# Shaping a nanobody against a SnoaL-like protein

The target is a bacterial protein containing a SnoaL-like domain. Its binding site spans helix, strand and loop, mixing aromatic and aliphatic side chains with polar ones.

Target sequence: MTPQQLTQAQLDAYNRHDINAFMDNYAEDVLVRLFPSNQVLFSNSADMATYYAKNRFNLPNLHAQLVERLVQGNIVIDKELVTGLGSEPVSVIAMYEVVGTKIKNVWFIQ

The starting binder, a nanobody: QVQLVESGGGLVRTGGSLRLSCAASGSSFGFMVMKWYRQAPGLQREWIATITIGGTTEYASSVEGRFTGSRENEETVYLYLNNLEPEDTAVYYCEVYSFVSRKSYWGQGTQVTVSS

A model of the two together, with the target as the first chain:
Amino acid sequence: MTPQQLTQAQLDAYNRHDINAFMDNYAEDVLVRLFPSNQVLFSNSADMATYYAKNRFNLPNLHAQLVERLVQGNIVIDKELVTGLGSEPVSVIAMYEVVGTKIKNVWFIQ
Amino acid sequence: QVQLVESGGGLVRTGGSLRLSCAASGSSFGFMVMKWYRQAPGLQREWIATITIGGTTEYASSVEGRFTGSRENEETVYLYLNNLEPEDTAVYYCEVYSFVSRKSYWGQGTQVTVSS
């Protein structure tokens, strides 16, 4: 899978609320951080899976609309509009780094 | 609006322990990172702990081994202060960054006083 195909697959799984299909796109040692602080949120897929299953995919109306995608080599940057989290949409920008066949690094832009 | 309320401060003797809590309220997605700071009289505010939604914790070297952070849920964190010393006397603040508003929010603080 190309970097953009992996990133699309995890987005599609996110929108189906399918935790197994979602996590299949991530390395076991995925590192999820904020940018520019570089604050670590998750440092492995197991903790990421636990969080998303309990706190995101439990939300019946959760939906992330892809607004724009930029691709440079193994880096994908997605701008999303997420609904179903609360009363208003949330703008999210995420940067993904693909290493081998999996997403290895994620940054959520602050 | 995000509101933060710290509690659990008080007066303790050297070697004593306290549990601080910070509760966030308001319509908010993703209180992903909650941090503890403290400010002693006449000093700048000092970062002391970070507690993430993933359970990752980080501590300033001045408190590591004595202070332990934990997270109950997306809105509530604790800070366990053990083996307290007079130098730990300060107002303790919590801070959260909101992905909804793209701003950091601070509580009003809770006083910790450690007597010799």
């Amino acid at each position: 899978m190309t970097p953009q195909q992996l990133t699309q697959a995890q987005l599609d799984a996110y929108n189906r609320h399918d935790i197994n299909a979602f996590m299949d796109n991530y390395a076991e040692d995925v590192l999820v951080r904020l940018f520019p602080s570089n604050q670590v949120l998750f440092s492995n897929s197991a903790d990421m899976a636990t969080y998303y299953a309990k706190n995101r995919f439990n939300l019946p109306n959760l939906h992330a609309q892809l607004v724009e995608r930029l691709v440079q080599g193994n880096i994908v940057i997605d701008k999303e509009l997420v609904t179903g989290l609360g009363s208003e949409p949330v703008s999210v920008i995420a940067m993904y780094e693909v290493v081998g066949t999996k997403i290895k690094n994620v940054w959520f832009i602050q | 609006q995000v509101q933060l309320v710290e509690s659990g401060g008080g007066l303790v003797r050297t070697g004593g322990s306290l549990r601080l809590s910070c509760a966030a309220s308001g319509s908010s997605f993703g209180f992903m990172v909650m941090k503890w700071y403290r400010q002693a009289p006449g000093l700048q505010r000092e970062w002391i702990a970070t507690i993430t939604i993933g359970g990752t914790t980080e501590y300033a070297s001045s408190v590591e081994g004595r202070f332990t952070g934990s997270r109950e849920n997306e809105e509530t964190v604790y800070l366990y202060l053990n083996n307290l010393e007079p130098e730990d006397t300060a107002v303790y603040y919590c801070e959260v960054y909101s992905f909804v508003s793209r701003k950091s929010y601070w509580g009003q603080g809770t006083q910790v006083t450690v007597s010799s």

Residues are numbered sequentially along each chain, without an antibody numbering scheme. All structures and binding effects here are model predictions, and experiments might disagree. Each mutant is built on and compared with the template, the best design so far.

## Around the target's Gln110 and Gln39

Is the predicted binding tighter, looser or the same after mutating tyrosine 97 to leucine in CDR3? Looser. The tyrosine rests against the target's Gln110, which leucine only grazes, probably because it has less reach.

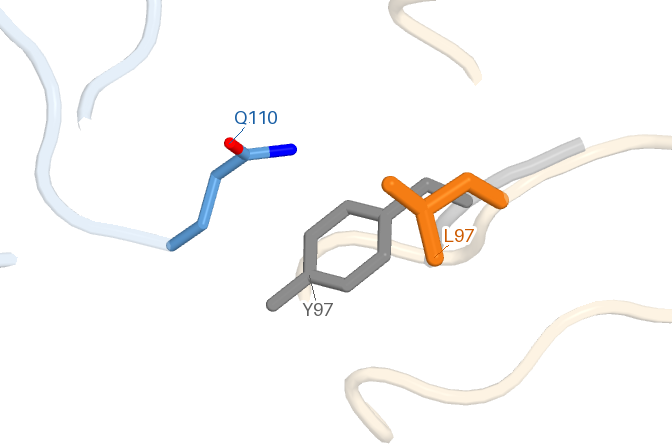
Tyrosine 97 to leucine beside Gln110, with the old side chain gray, the new one orange and target residues blue. These views use one predicted model apiece and draw its polar contacts as dashes; a bond that most other predictions lack is treated as absent in the text.

Is lysine 35 to serine, in CDR1, predicted to strengthen or weaken binding? To weaken it. Serine turns a faint contact with the target's Gln39 into a hydrogen bond, and the binder's Phe31 gains packing. However, the binder's Met32 and Thr52 lose contacts and its Glu74 loses a hydrogen bond to the target's Tyr51, which may outweigh the gains.

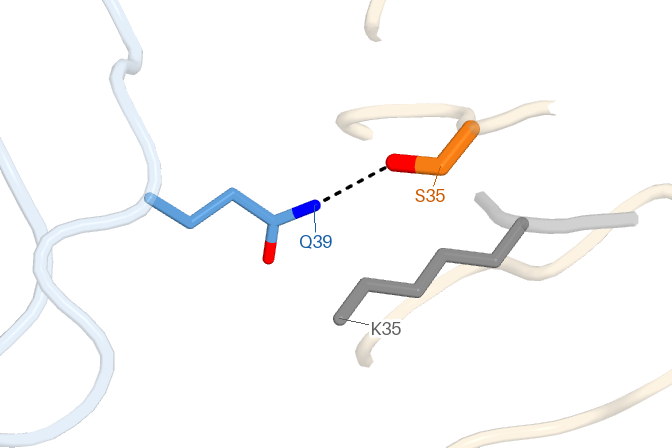
Lysine 35 to serine, with the target's Gln39.

Does glutamate 58 to leucine, in CDR2, give a stronger binder, a weaker one or no change? A weaker one, by prediction. Glutamate only brushes the target's Gln39, and leucine finds no lasting partner. The binder repositions, and its Phe29 leaves the target's Arg56 and Val90, so the cost may be indirect.

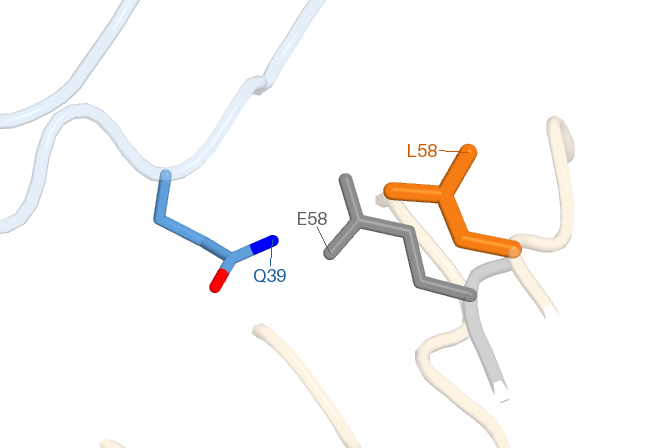
Glutamate 58 to leucine, with the target's Gln39.

If only improvements are worth making, does threonine 52 to isoleucine in CDR2 qualify? It doesn't; predicted binding goes down. The side chain trades the target's Gln39 for Leu41, a reasonable hydrophobic match. But the neighboring binder residue Ile53 loses the target's Phe42, and Phe29 and Glu74 also lose packing, suggesting that the extra bulk disturbs the fit.

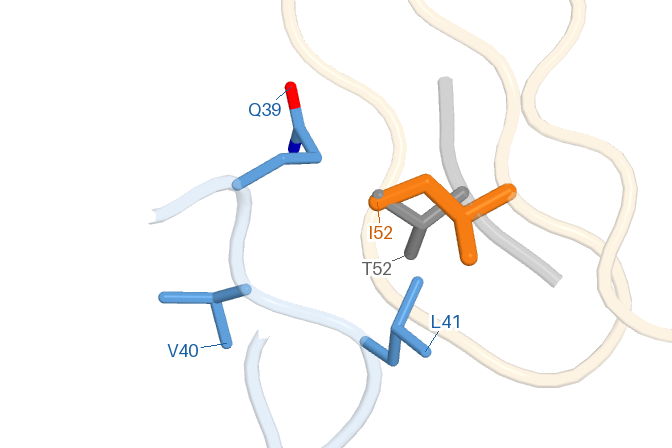
Threonine 52 to isoleucine, with the target's Gln39, Val40 and Leu41.

## Across the binder's three loops

Would you expect phenylalanine 29 to glutamine, in CDR1, to loosen the hold? Yes, the modelled hold loosens. The ring lies against the target's Arg56, Leu85 and Val90, whereas glutamine only skims Asn55, Arg56 and Leu85. It apparently gives up nonpolar contact without adding a firm polar one.

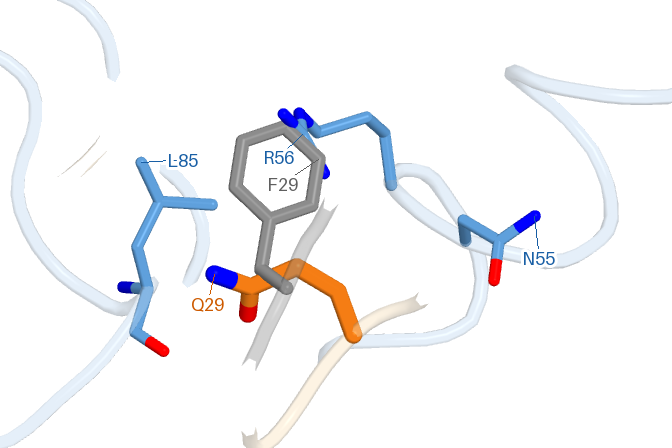
Phenylalanine 29 to glutamine, with the old binder overlaid on the new pose and the target's Asn55, Arg56 and Leu85 drawn.

What happens when the binder carries both glutamate 58 to aspartate and tyrosine 97 to tryptophan? Predicted binding stays about level, and the template is unchanged. Aspartate lacks a stable contact, while tryptophan leans on the target's Gln110 as tyrosine does. An aromatic replacement seems tolerated, at least in this pairing.

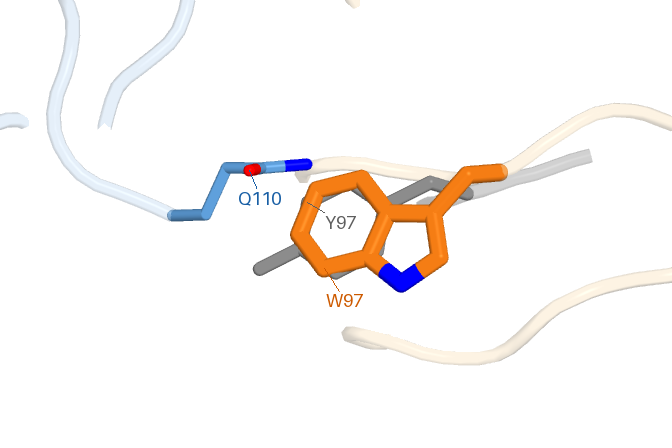
Tyrosine 97 to tryptophan, with the target's Gln110.

What is the verdict on valine 33 to isoleucine in CDR1 with arginine 102 to threonine in CDR3? Looser predicted binding. Isoleucine keeps the target's Gln39 and adds Leu34 and Leu41. Threonine, though, loses arginine's contact with the target's Gln110 and its hydrogen bonds to the Ser91 and Ile109 backbone. That loss is a plausible cause, but neither mutation is tested alone.

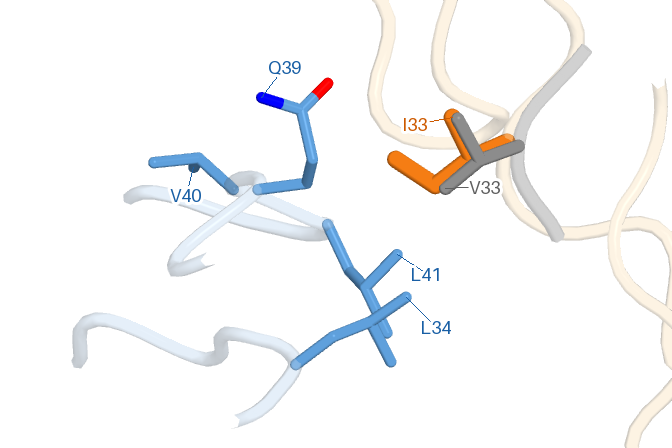
Valine 33 to isoleucine, with the target's Leu34, Gln39, Val40 and Leu41.

Is phenylalanine 29 to serine, together with serine 98 to isoleucine in CDR3, predicted to strengthen or weaken binding? To strengthen it, and this mutant becomes the template. The binder settles differently, with the Ser29 backbone hydrogen bonding to the target's Tyr51 and Arg56. The binder's Met32 and Val33 gain hydrophobic contacts, although its Glu74 leaves the target's Tyr51. Position 98 has no persistent target contact before or after, but could influence loop shape, so neither mutation earns sole credit.

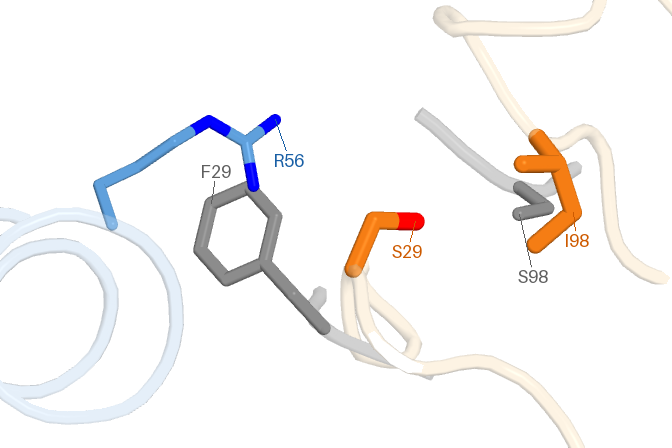
Phenylalanine 29 to serine and serine 98 to isoleucine, with the old binder overlaid on the new pose and the target's Arg56 drawn.

Where does phenylalanine 99 to valine, in CDR3, belong: stronger, weaker or unchanged? Among the predicted weaker binders. The ring spans the target's Leu34, Val92 and Phe108, while valine reaches only Leu34. The binder's Arg102 also loses its hydrogen bonds to the target backbone, suggesting that the ring helps position the loop.

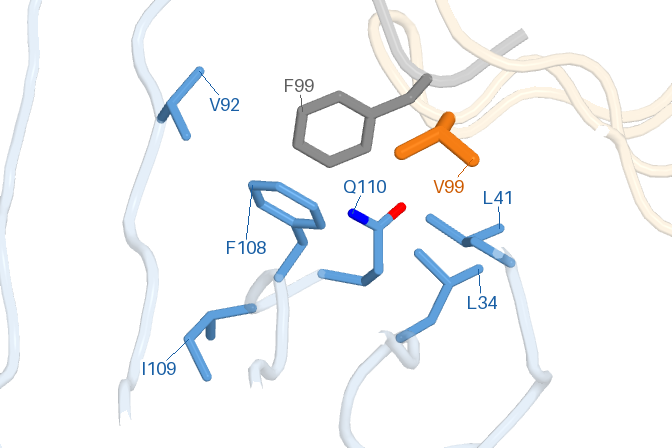
Phenylalanine 99 to valine, with target residues including Leu34, Val92 and Phe108.

Does lysine 35 to serine count as an improvement on this template? It doesn't; predicted binding falls. Here lysine hydrogen bonds to the target's Gln39, which the shorter serine hardly reaches. CDR1 contacts rearrange too, with Met32 losing packing as Phe31 gains it. Serine fares worse on both templates, so the Gln39 bond cannot be the whole explanation.

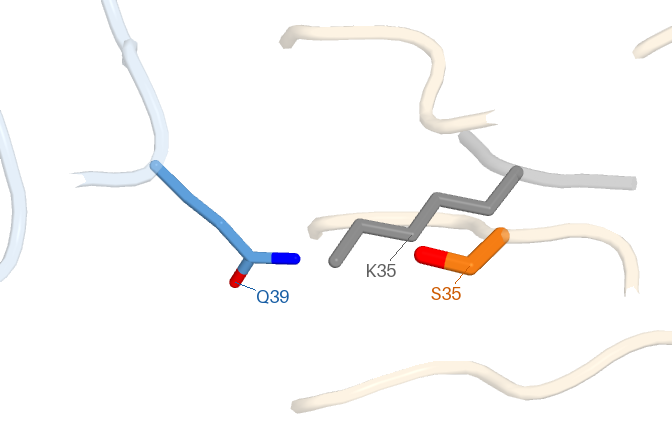
Lysine 35 to serine, with the target's Gln39.

## CDR3 against the target's strands and Arg56

Should valine 100 to glutamate, in CDR3, loosen the hold? No, it is predicted to tighten it, and this mutant is the new template. Glutamate preserves valine's contact with the target's Val90 and adds a salt bridge to Arg56. It probably suits this spot because its carbon stem supplies packing while its tip meets an opposite charge. The binder's Phe99 also gains the target's Ile109.

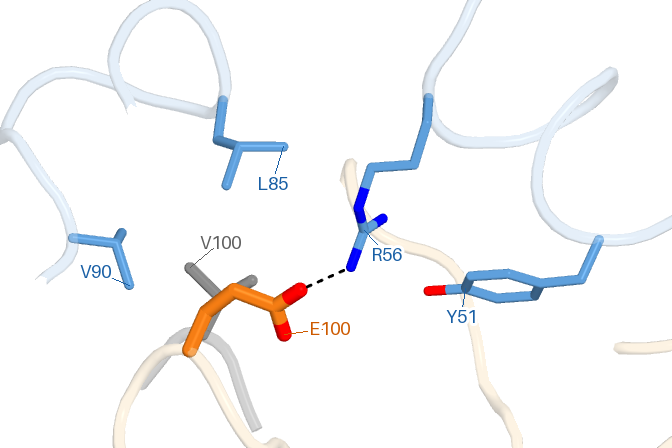
Valine 100 to glutamate, with the target's Tyr51, Arg56, Leu85 and Val90.

How does binding respond to glycine 54 to alanine in CDR2 plus arginine 102 to tyrosine? It is predicted to deteriorate. Alanine loses glycine's faint contact with the target's Asp47. The binder reorients, and Tyr102 hydrogen bonds to the target's Arg56 and nestles among Leu85, Val90, Val92 and Phe108. These gains apparently cannot replace arginine's bonds to the target backbone and the hydrogen bonds lost by the binder's Ser28 and Ser29, though alanine may share the blame.

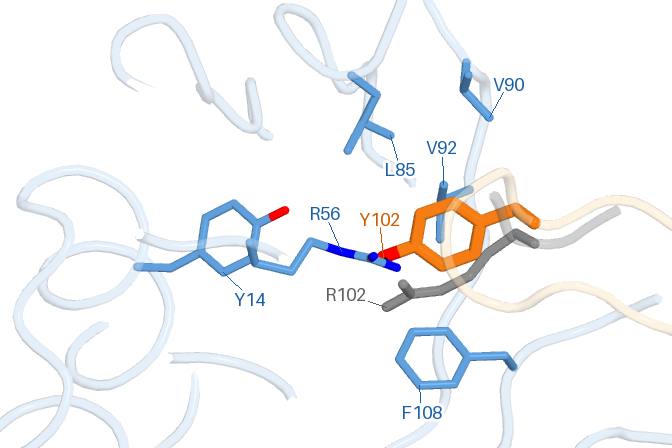
Arginine 102 to tyrosine, with the old binder overlaid on the new pose and target residues including Arg56, Leu85 and Phe108.

With Glu100 in the binder, is phenylalanine 99 to valine tighter, looser or the same? Far looser, by prediction. Of the ring's target partners, Leu34, Val92, Phe108 and Ile109, valine retains only Phe108. The binder's Arg102 again loses its bonds to the target backbone, supporting the idea that these CDR3 residues work together.

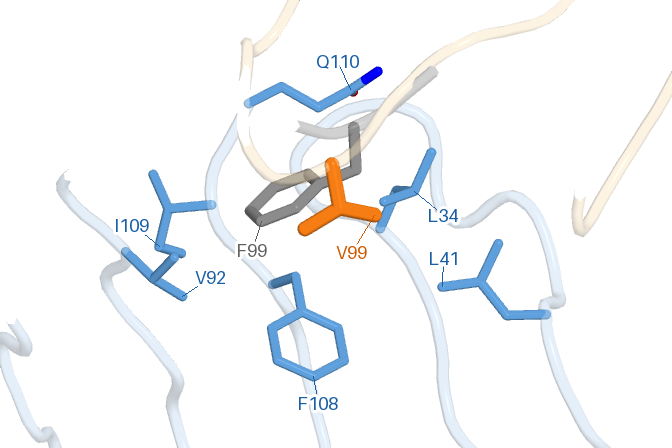
Phenylalanine 99 to valine, with target residues including Leu34, Val92, Phe108 and Ile109.

Would serine 29 to asparagine, combined with arginine 102 to tyrosine, strengthen or weaken binding? It is predicted to weaken it greatly. Asparagine keeps the backbone bond to the target's Arg56 and engages Leu85, but loses Tyr51. Tyrosine hydrogen bonds to the target's Ser91 backbone and touches Gln110, but drops the Ile109 bond. Every mutant replacing the binder's Arg102 fares worse, although each carries a second mutation.

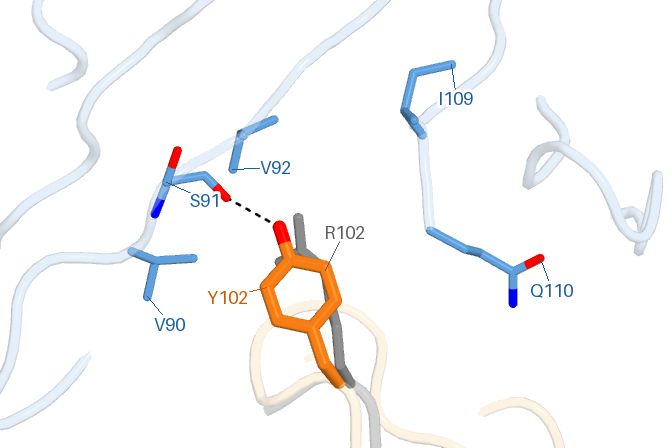
Arginine 102 to tyrosine, with target residues including Ser91, Ile109 and Gln110.

## The target's Leu41, Phe42 and Tyr51 patch

Is isoleucine 53 to proline, in CDR2, a stronger binder, a weaker one or no different? A stronger one, by prediction, and it becomes the template. Proline keeps the target's Phe42 and Tyr51 and adds Leu41, perhaps because its compact ring fits closely and stiffens the loop. In CDR1, Ser28 and Ser29 give up hydrogen bonds, while the Gly30 backbone bonds to the target's Tyr51 and Phe31 gains the target's Leu41 and Phe42.

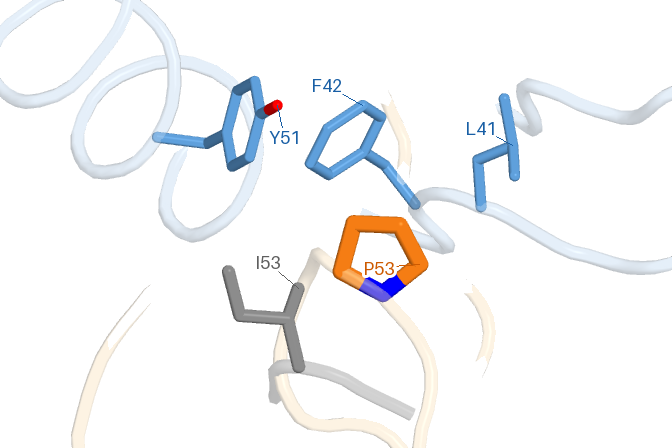
Isoleucine 53 to proline, with the target's Leu41, Phe42 and Tyr51.

On a budget that covers only improvements, does phenylalanine 31 to histidine in CDR1 qualify? It doesn't; predicted binding drops sharply. Phenylalanine sits among the target's Leu41, Phe42, Tyr51, Tyr52 and Phe108. Histidine loses Phe108 and swaps packing against Tyr52 for a hydrogen bond. A smaller, polar ring seems ill suited to such hydrophobic surroundings.

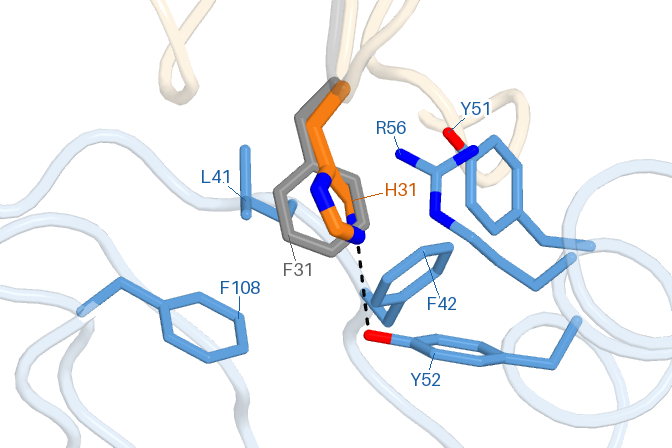
Phenylalanine 31 to histidine, with target residues including Phe42, Tyr51, Tyr52 and Phe108.

Would you expect glycine 30 to phenylalanine, in CDR1, to loosen the hold? Yes, the modelled hold is much looser. The backbone keeps its bond to the target's Tyr51 and adds one to Arg56, and the ring meets Leu85 and Phe108. However, the binder's Glu100 loses its salt bridge to Arg56. The ring may crowd that pairing, or the loop may need glycine's flexibility.

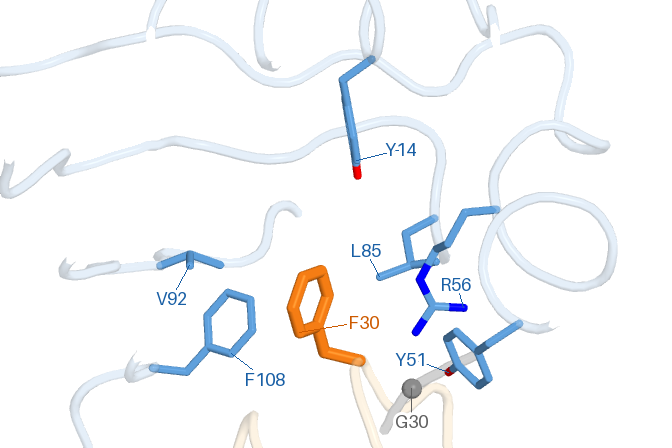
Glycine 30 to phenylalanine, with target residues including Tyr51, Arg56, Leu85 and Phe108.

What happens to binding with phenylalanine 31 to valine? It is predicted to deteriorate greatly. Valine keeps the target's Leu41 and Tyr51 but loses Phe42, Tyr52 and Phe108, and the binder's Thr52 loses its hydrogen bond to the Leu41 backbone. Together with the histidine mutant, this suggests that the position needs both size and hydrophobicity.

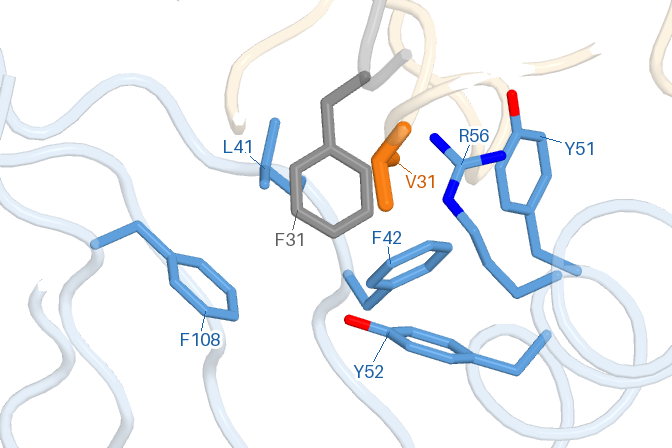
Phenylalanine 31 to valine, with target residues including Leu41, Phe42, Tyr52 and Phe108.

## The whole interface

The best design carries phenylalanine 29 to serine, isoleucine 53 to proline, serine 98 to isoleucine and valine 100 to glutamate. It is predicted to bind far better than the start, with a confidently modelled interface.

Its sequence: QVQLVESGGGLVRTGGSLRLSCAASGSSSGFMVMKWYRQAPGLQREWIATITPGGTTEYASSVEGRFTGSRENEETVYLYLNNLEPEDTAVYYCEVYIFESRKSYWGQGTQVTVSS

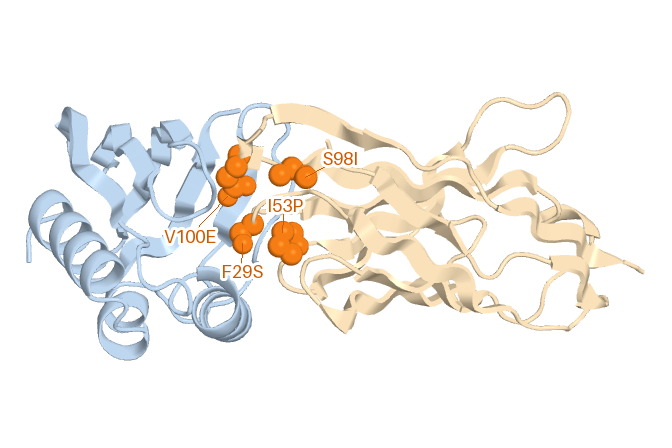
The final complex, with the target pale blue, the binder pale orange and side chains that differ from the start as orange spheres.

The predictions favor large hydrophobic rings at binder positions 31 and 99. Phe31 fills the target's patch of Leu41, Phe42, Tyr51, Tyr52 and Phe108, with Pro53 alongside, while Phe99 covers Leu34, Val92, Phe108 and Ile109.

Around this core, they favor well-placed polar groups. The binder's Glu100 and framework Glu74 pair with the target's Arg56, and its Arg102 reaches the backbone of the target's Ser91 and Ile109. They also favor keeping Gly30, Lys35, Thr52 and an aromatic residue at 97 in the binder, along with the Ser29 and Ile98 pair.

By these predictions, the changes to avoid are smaller or more polar side chains at 31, a small one at 99, bulk at 30, and new contacts gained at the expense of established ones.